Researcher: The target is dephospho-CoA kinase/protein folding accessory domain-containing protein from Eubacteriales, possibly a single domain of it.

Target sequence: MQGVERHKVRLLPHCEEWKEEFEEVKKQLKEIFGDNVNYIQHVGSTSISGIYAKPILDIAIVLKSFEDMNIEGMKKAGYDYCGTQNNKKNRYLFVLRGEGEISLRHIHCYESNNVDFYFVTRFRDFLNEHKEYAKEYSDLKISLAKQYPDDRNTYTDKKESFVRMIYQKIDSGKYKGDIIK

Starting nanobody, numbered sequentially like the target: QVQLQESGGGLVQAGGSLRLSCAASGGTSRIYIMGWFRQAPGKEREFVAASVWILGMTYYADSVRGRFTISRDNAKNTVYLEMNSLKPEDTAVYYCAATATPGGNPPEPEDYDFWGQGTQVTVSS

Predicted starting complex, target first:
């Protein structure tokens, strides 16, 4: 993973090595969490073919129980345990960092009751199947990265209306993709 | 503002059935999850059932699984709760809840943005 400095925005064209890194990390996560794993999926913009993305690997993992979450195993693998994000109580984050506080990997942990996993995987699958919307998303991100290169929070907030529009299209009942473990 | 209106509560004998409805109206927000909670006198509010619209997923509390069925009518922005084999311990005020935020944990009341006024269900022995 090339990574991005904390609070900055930098985009790269889609890189085939991102999927290869995901497969290596998936193996590692299966070893760390063992039988506690329900699902592990490559998510976020690096999982969408043919678009510009921040070169940070986003992985969604669903655990059977947070009571048995192997936090120490993740720390030994070099991850920072960041706990919950933005006052959300039902998901957790691990971050792998490089030198200079560069973000390389974000591991989003969900309990089995949490539906965020299904929303993020459906978003990914919809854009991979609809190249016109994937291009629109890519062009939007490029434009926002030029406007807000040092303000990741505003960059993320300004994408929200596009993301909601995609979920409305998925909700129209035309998409039935399966989840792959 | 989104408004939720429950209906279908009432008095029923143990072993009987009721159907609750909750219609969403007003506001421009898309509803992603609709759920039912209940509160008996002197007890904490507890989760009953939820429907996740984008995914067609349903969630049930263990105490009602197999007896209650949640369903939806997307054209009417309405969710239904079919309650069968009712027991006196099902006596409570039933609240409809909804969120306009995609995602969340359906059993958690803090993840819901909008709440109905409640409808009384009383199950006599």
């Amino acid at each position: 993973m090339q990574g991005v400095e904390r609070h900055k925005v930098r985009l790269l064209p889609h890189c085939e090595e991102w999927k290869e890194e995901f497969e290596e990390v998936k193996k590692q996560l299966k070893e760390i969490f063992g039988d506690n794993v329900n699902y592990i999926q490559h998510v976020g913009s690096t999982s969408i073919s043919g678009i510009y993305a921040k070169p940070i690997l986003d992985i969604a993992i669903v655990l059977k129980s947070f009571e048995d979450m192997n936090i120490e195993g993740m720390k030994k693998a070099g991850y920072d345990y960041c706990g919950t994000q933005n006052n959300k109580k039902n998901r957790y984050l691990f971050v792998l960092r490089g030198e200079g506080e560069i973000s390389l990997r974000h591991i989003h942990c969900y309990e089995s009751n949490n539906v965020d996993f299904y929303f993020v995987t459906r978003f990914r699958d919809f854009l991979n199947e609809h190249k016109e919307y994937a291009k629109e998303y890519s062009d939007l991100k490029i434009s926002l990265a030029k406007q807000y290169p040092d303000d990741r929070n505003t960059y993320t907030d300004k994408k929200e209306s596009f993301v909601r529009m995609i979920y409305q299209k998925i909700d129209s009942g035309k998409y039935k993709g399966d989840i792959i473990k | 503002q989104v408004q939720l209106q429950e209906s279908g509560g009432g008095l029923v004998q143990a072993g009987g059935s009721l159907r609750l409805s909750c219609a969403a109206s007003g506001g421009t927000s898309r509803i992603y999850i609709m759920g039912w909670f209940r509160q008996a006198p002197g007890k904490e509010r507890e989760f009953v059932a939820a429907s996740v619209w984008i995914l067609g997923m349903t969630y049930y509390a263990d105490s009602v699984r197999g007896r209650f069925t949640i369903s939806r009518d997307n054209a009417k922005n309405t969710v239904y709760l079919e309650m069968n084999s009712l027991k006196p311990e099902d006596t409570a005020v039933y609240y409809c809840a909804a969120t306009a935020t995609p995602g969340g944990n359906p059993p958690e009341p803090e993840d819901y943005d909008f709440w109905g006024q409640g409808t009384q269900v009383t199950v006599s022995s």

Modeller: All structures and binding outcomes here are computed predictions, not measurements.

Researcher: What does I33V do in the nanobody's CDR1?

Modeller: It is predicted to be deleterious. I33 only grazes the target's V115, and the shorter valine has no lasting contact. The binder's Y32 gains a hydrogen bond to target R164, but its I54 loses target I170. Isoleucine may help position the neighboring loops, so the starting design remains the parent sequence.

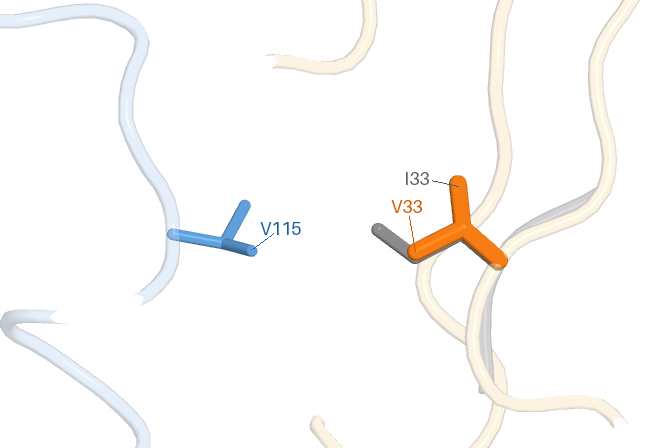
I33V near target V115, with the old side chain gray, the new one orange and target residues blue. Each close-up shows one of several predicted models, with close polar atoms joined by dashes; the description keeps to bonds found in a majority of the models.

Researcher: How about V52A+Y59F in CDR2?

Modeller: The pair is predicted to be strongly deleterious, leaving no reliable binding arrangement. In the parent sequence, V52 rests on the target's F119, while Y59 lies against target N113 and V115 and hydrogen-bonds to the N113 backbone. Alanine offers less nonpolar surface and phenylalanine lacks the hydroxyl, so either could be responsible.

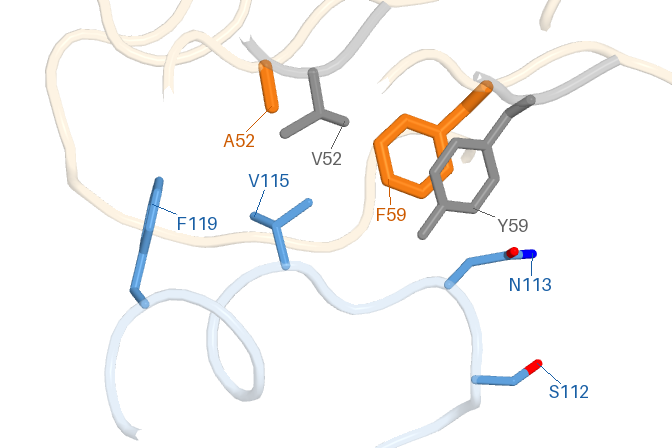
V52A+Y59F with target N113, V115 and F119.

Researcher: And G104T in CDR3?

Modeller: That edit alone is predicted to be severely deleterious. The backbone of G104 hydrogen-bonds to the target's V115 backbone and to its D116. With threonine, the nanobody cannot be placed with confidence. Glycine probably permits a close approach or backbone angles that a branched residue cannot manage.

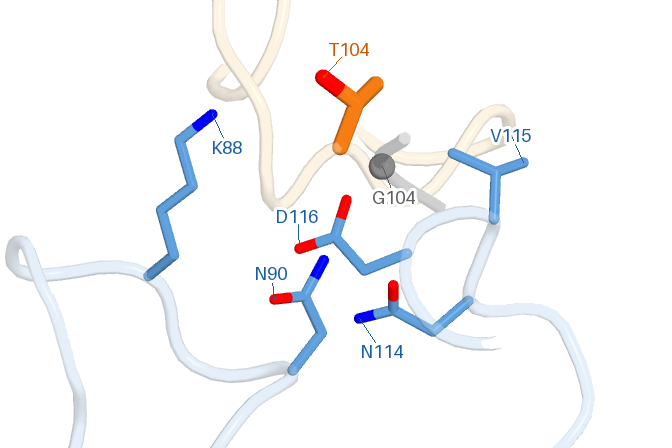
G104T beside target N114, V115 and D116.

Researcher: What happens with L55V in CDR2?

Modeller: L55V is predicted to be beneficial and enters the parent sequence. Leucine touches the target's Y118 and R122, whereas valine keeps only Y118. Elsewhere, the binder's I54 picks up R122, W53 reaches I170 and R30 reaches Q168, although V52 leaves F119 and Y59 loses its bond to N113. The smaller side chain may let its neighbors settle against the target's helices.

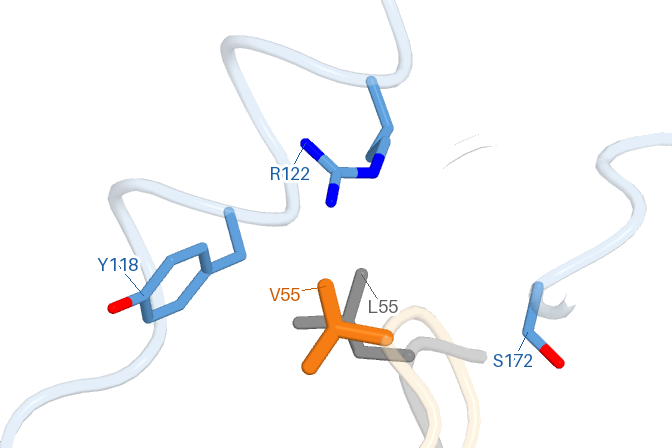
L55V with target Y118 and R122.

Researcher: Next is V52L+N105R, spanning CDR2 and CDR3.

Modeller: Together they are predicted to be highly deleterious. Leucine adds target F119 to valine's contact with V115, and arginine forms a salt bridge with target E111. However, N105's hydrogen bonds to target E111 and N114 disappear, the nanobody shifts, and its I54 loses F119. New bonds from CDR1 to target E160 and R164 evidently do not compensate. Either larger residue could be disturbing the fit.

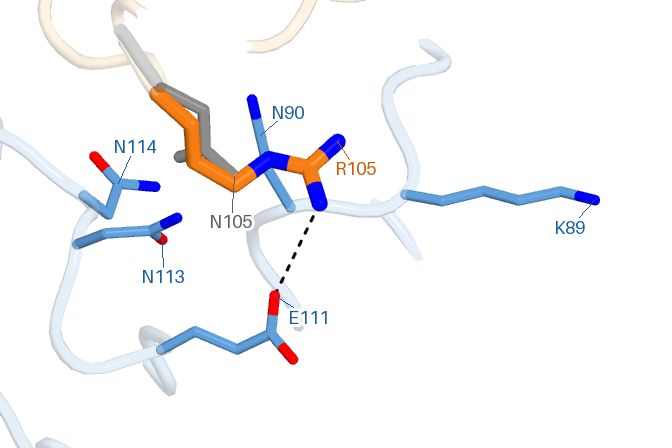
N105R among target N90, E111, N113 and N114.

Researcher: What about V55L+G104M?

Modeller: This design is predicted to be very deleterious, with no dependable docking. V55 sits against the target's Y118, but leucine already worked there in the starting design. That points to methionine, which probably disrupts G104's backbone bonds to target V115 and D116.

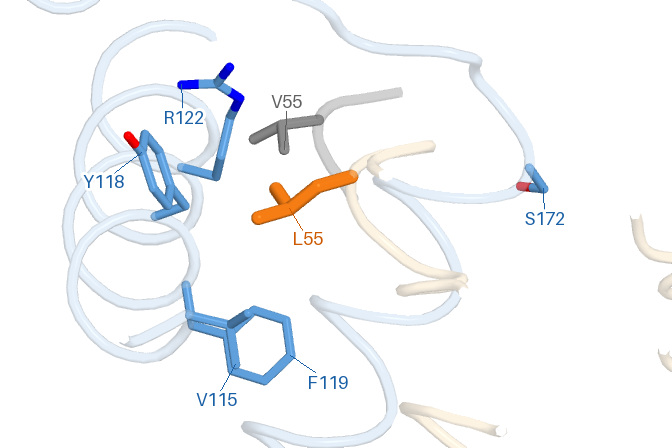
V55L near target Y118, F119 and R122.

Researcher: How does I33L+Y59E fare?

Modeller: It is predicted to be strongly deleterious, and the modelled complex becomes uncertain. I33 brushes the target's V115, and Y59 presses against that same residue. Glutamate would put a charge by this nonpolar side chain, while leucine might alter the support for the loops. Their effects cannot be separated.

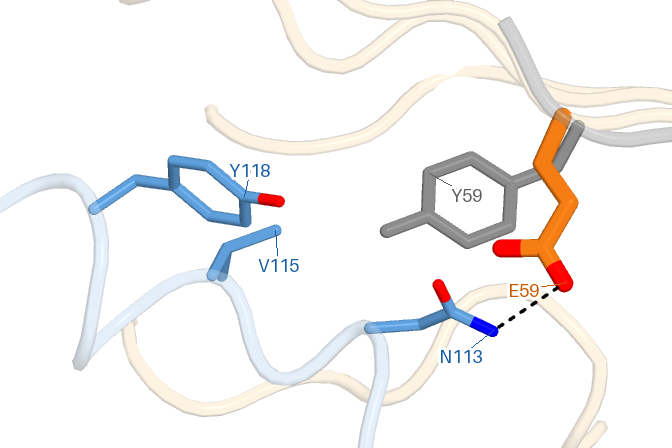
Y59E with target N113, V115 and Y118.

Researcher: Does T101V in CDR3 change anything?

Modeller: The swap is predicted to be neutral. Neither threonine nor the similarly shaped valine holds a contact with the target. Changes elsewhere seem to balance, including a salt bridge gained between binder R30 and target D171 and one lost between binder E110 and target K89. The parent sequence keeps threonine.

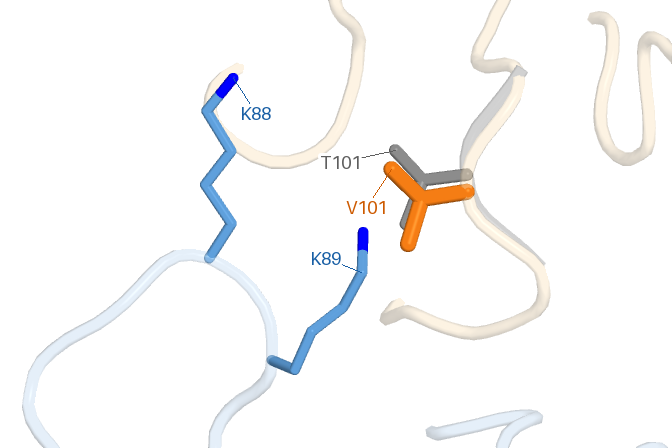
T101V with target K88 and K89.

Researcher: What of I54L+G103V, in CDR2 and CDR3?

Modeller: That combination is predicted to be severely deleterious, giving no trustworthy placement. I54 nestles among the target's F119, R122, Y167 and I170, while G103 skims target V115, D116 and F119. Leucine branches farther from the backbone and may fit that patch poorly, or valine may constrain CDR3.

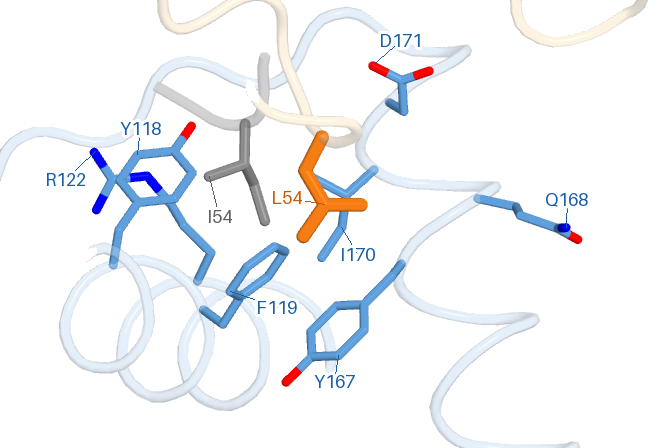
I54L amid target F119, R122, Y167 and I170.

Researcher: And Y59N+N105L?

Modeller: These edits are predicted to be highly deleterious, with the binding mode left unresolved. Y59 covers the target's V115, and N105 hydrogen-bonds to target E111 and N114. Asparagine offers little nonpolar cover, and leucine's side chain cannot hydrogen-bond, so each plausibly mismatches its surroundings.

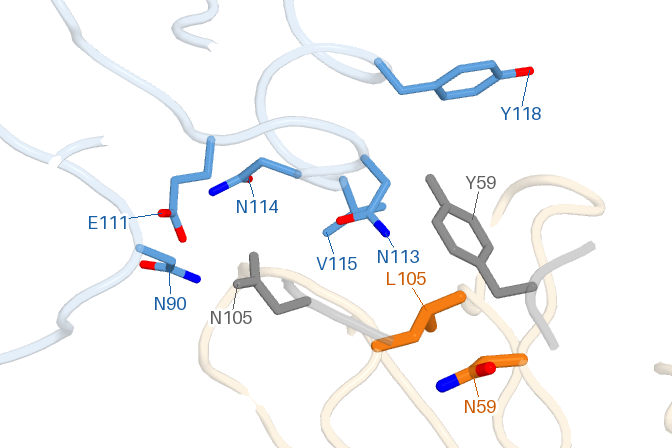
Y59N+N105L with target N90, E111, N114 and V115.

Researcher: What comes of R30Q+I54Q, in CDR1 and CDR2?

Modeller: The result is predicted to be neutral, so the parent sequence stands. Q30 keeps arginine's contact with the target's Q168. Q54 retains target F119 and Y167, trading R122 and I170 for D171. The binder's V55 takes up R122 and its framework R72 forms a salt bridge with D171, perhaps offsetting losses such as N105's bond to target E111. In this pairing, position 54 tolerates a polar residue.

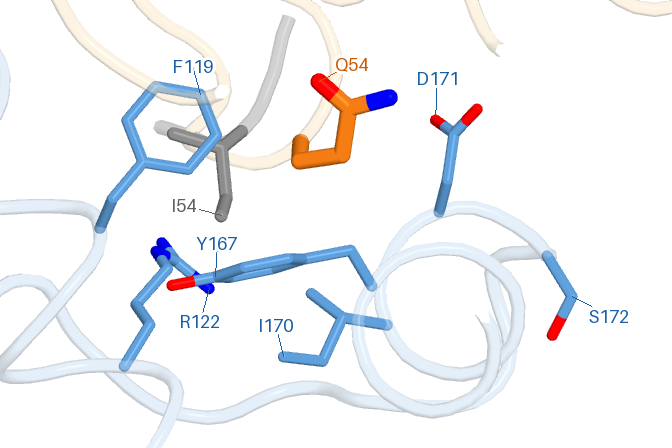
I54Q near target F119, Y167 and D171.

Researcher: How about I54L+G104D?

Modeller: The design is predicted to be strongly deleterious and has no convincing bound structure. I54's contacts around target F119 and Y167 are at stake, as are G104's backbone bonds. Aspartate would add both bulk and negative charge near the target's acidic D116. That could suffice, though leucine may contribute too.

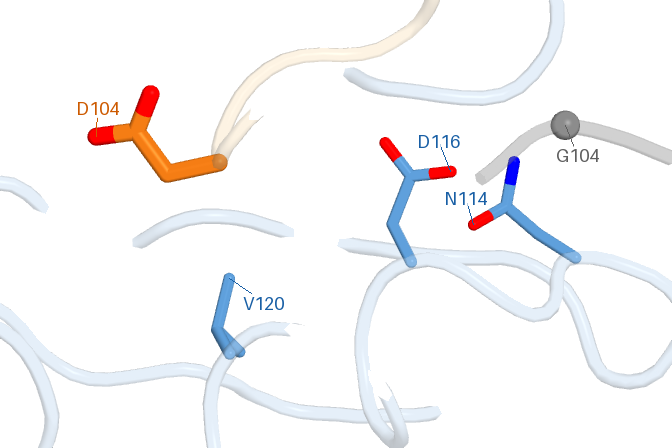
G104D laid onto the parent sequence's pose, with target N114, D116 and V120.

Researcher: What does I54V+G103R do?

Modeller: It is predicted to be beneficial, and both edits join the parent sequence. V54 keeps the target's F119, Y167 and I170 but releases R122. R103 leans on target D116, which glycine only skimmed, and the opposite charges may help, although no salt bridge appears. The nanobody shifts, bringing V52 onto target F119 and W53 onto Y167 and Q168. Neither edit can take the credit alone.

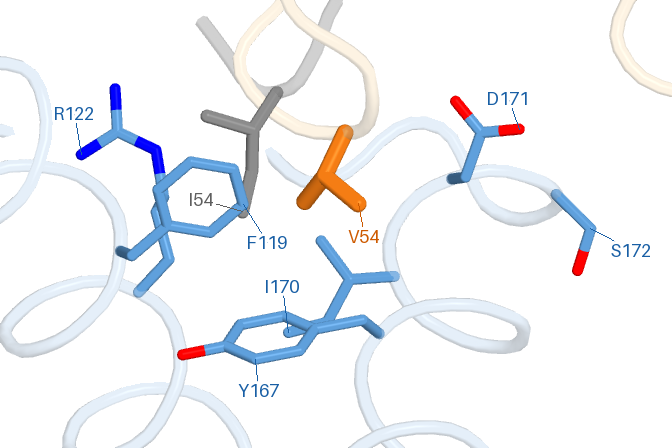
I54V with target F119, R122, Y167 and I170.

Researcher: And P102K in CDR3?

Modeller: Lysine there is predicted to be very deleterious. It keeps proline's contacts with the target's F119 and Y167, adding a salt bridge to E160 and a backbone bond to D116. Yet the binder's W53, Y59 and G104 lose hydrogen bonds to target D171, N113 and N114, respectively, and its R30 approaches the like-charged R164. Proline's rigidity may matter more than the added bonds.

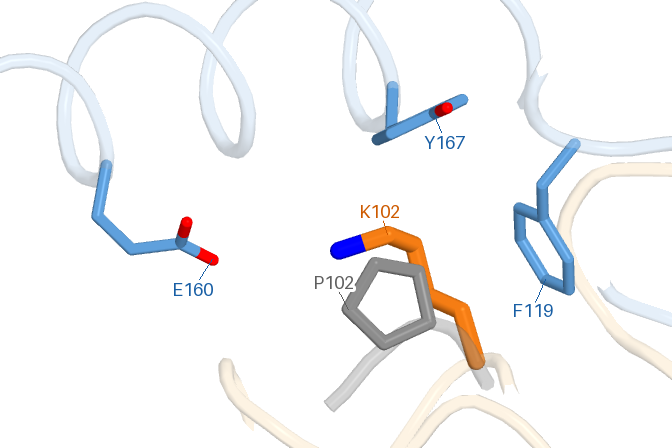
P102K with target F119, E160 and Y167.

Researcher: What about P102Y+R103E?

Modeller: This pair is predicted to be severely deleterious, and no reliable complex emerges. Tyrosine replaces the compact proline against the target's F119 and Y167, while glutamate reverses the charge beside target D116. Crowding, a looser loop and repulsion are all possible causes.

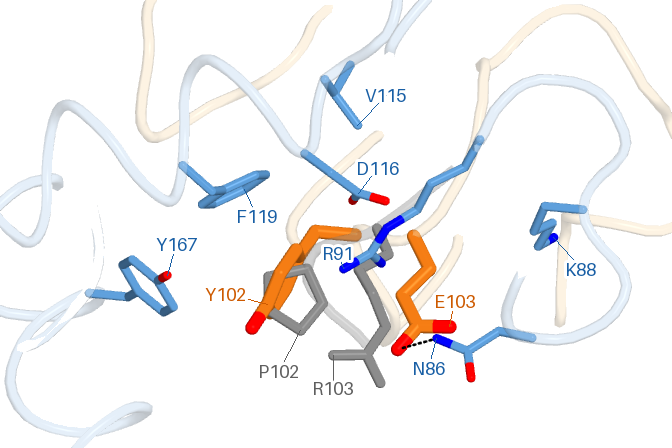
P102Y+R103E near target D116, F119 and Y167.

Researcher: How does R103V+G104W turn out?

Modeller: It is predicted to be highly deleterious, leaving the nanobody's position uncertain. Valine removes the positive charge by the target's D116. Tryptophan puts a large ring where glycine's backbone bonds to target N114, V115 and D116, probably enough to spoil the fit, as threonine alone did earlier.

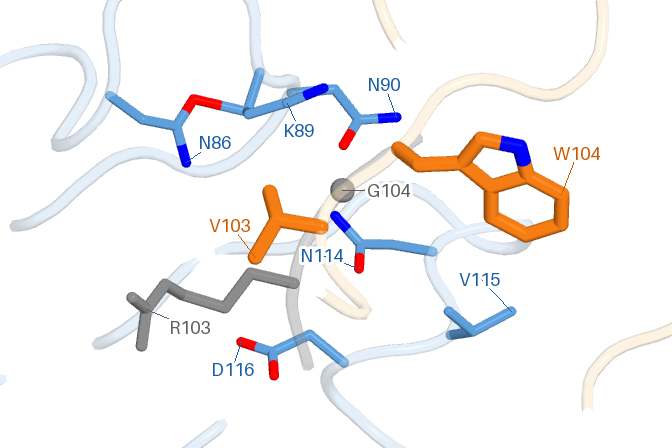
R103V+G104W with target N114, V115 and D116.

Researcher: And S29T+V55P, in CDR1 and CDR2?

Modeller: Together these are predicted to be strongly deleterious, without a credible docked arrangement. S29 only brushes the target's R164, whereas V55 lies against target Y118 and F119. Proline removes a backbone hydrogen-bond donor and could distort CDR2, making it the likelier cause, though it is not isolated.

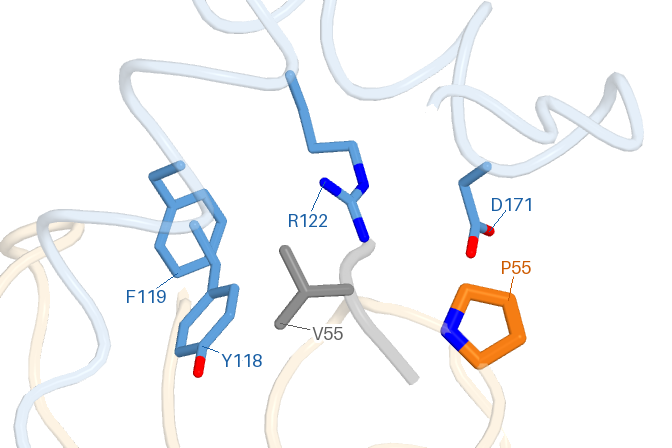
V55P laid onto the parent sequence's pose, with target Y118, F119 and R122.

Researcher: What happens with W53S+T101Q, in CDR2 and CDR3?

Modeller: The combination is predicted to be beneficial and is kept. W53 lies against the target's Y167, Q168 and D171 and hydrogen-bonds to D171, while serine just grazes F119 and D171. Q101 lightly meets target R164, where threonine had no lasting contact. D171 gains a salt bridge from binder R30 and a hydrogen bond from the V54 backbone, although R103 leaves target D116. Removing the bulky ring may open access to D171, but glutamine's share is unknown.

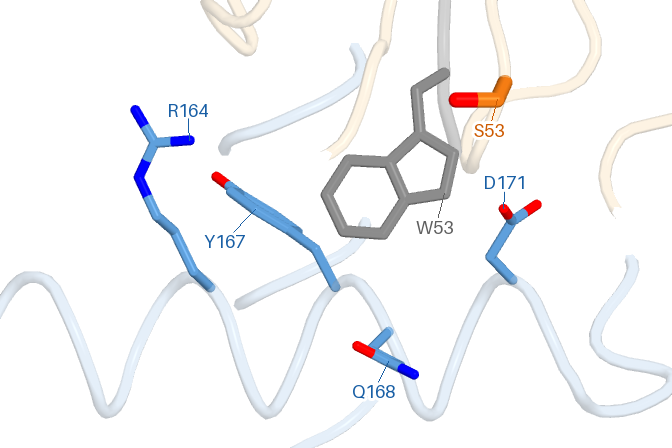
W53S with target R164, Y167, Q168 and D171.

Researcher: Which design is best overall?

Modeller: The one carrying W53S+I54V+L55V+T101Q+G103R. It has a confidently modelled interface and is predicted to bind far better than the start.

Its sequence is: QVQLQESGGGLVQAGGSLRLSCAASGGTSRIYIMGWFRQAPGKEREFVAASVSVVGMTYYADSVRGRFTISRDNAKNTVYLEMNSLKPEDTAVYYCAATAQPRGNPPEPEDYDFWGQGTQVTVSS

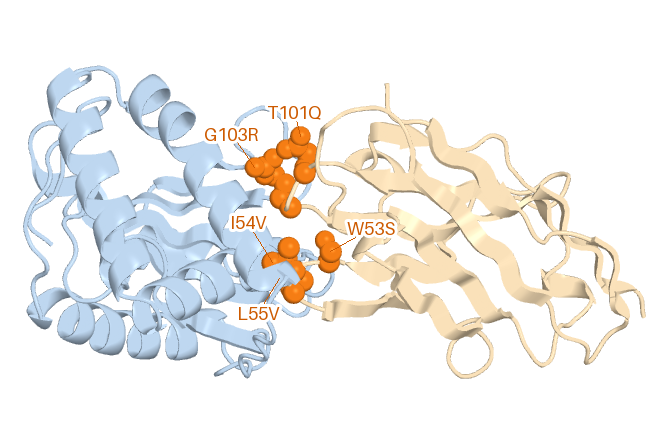
The final complex, with the target pale blue, the binder pale orange and side chains that differ from the start as orange spheres.

Researcher: So what does this target want from a binder?

Modeller: The predictions favor compact nonpolar side chains against its helical patch of V115, Y118, F119, Y167 and I170. The binder's valines at 52, 54 and 55 and proline at 102 supply these, flanked by Y32, M57 and Y59, with isoleucine retained at 33.

Around that patch, they favor well-placed polar groups. Binder G104 brings its backbone to target V115 and D116, N105 bonds to E111 and N114, and the A100 backbone bonds to R164. Target D171 engages binder R30, framework N74 and the V54 backbone, with a small residue at 53 apparently leaving room. Arginine at 103 is accepted, though it ends up near the target's positive R164, and position 101 seems permissive.

The clearest things to avoid are replacing G104 or P102. Substitutions at Y59 and N105, leucine at 54 and proline at 55 are also suspect, though they appear only in paired edits. An added salt bridge is not favored when it costs the surrounding hydrogen bonds and close fit.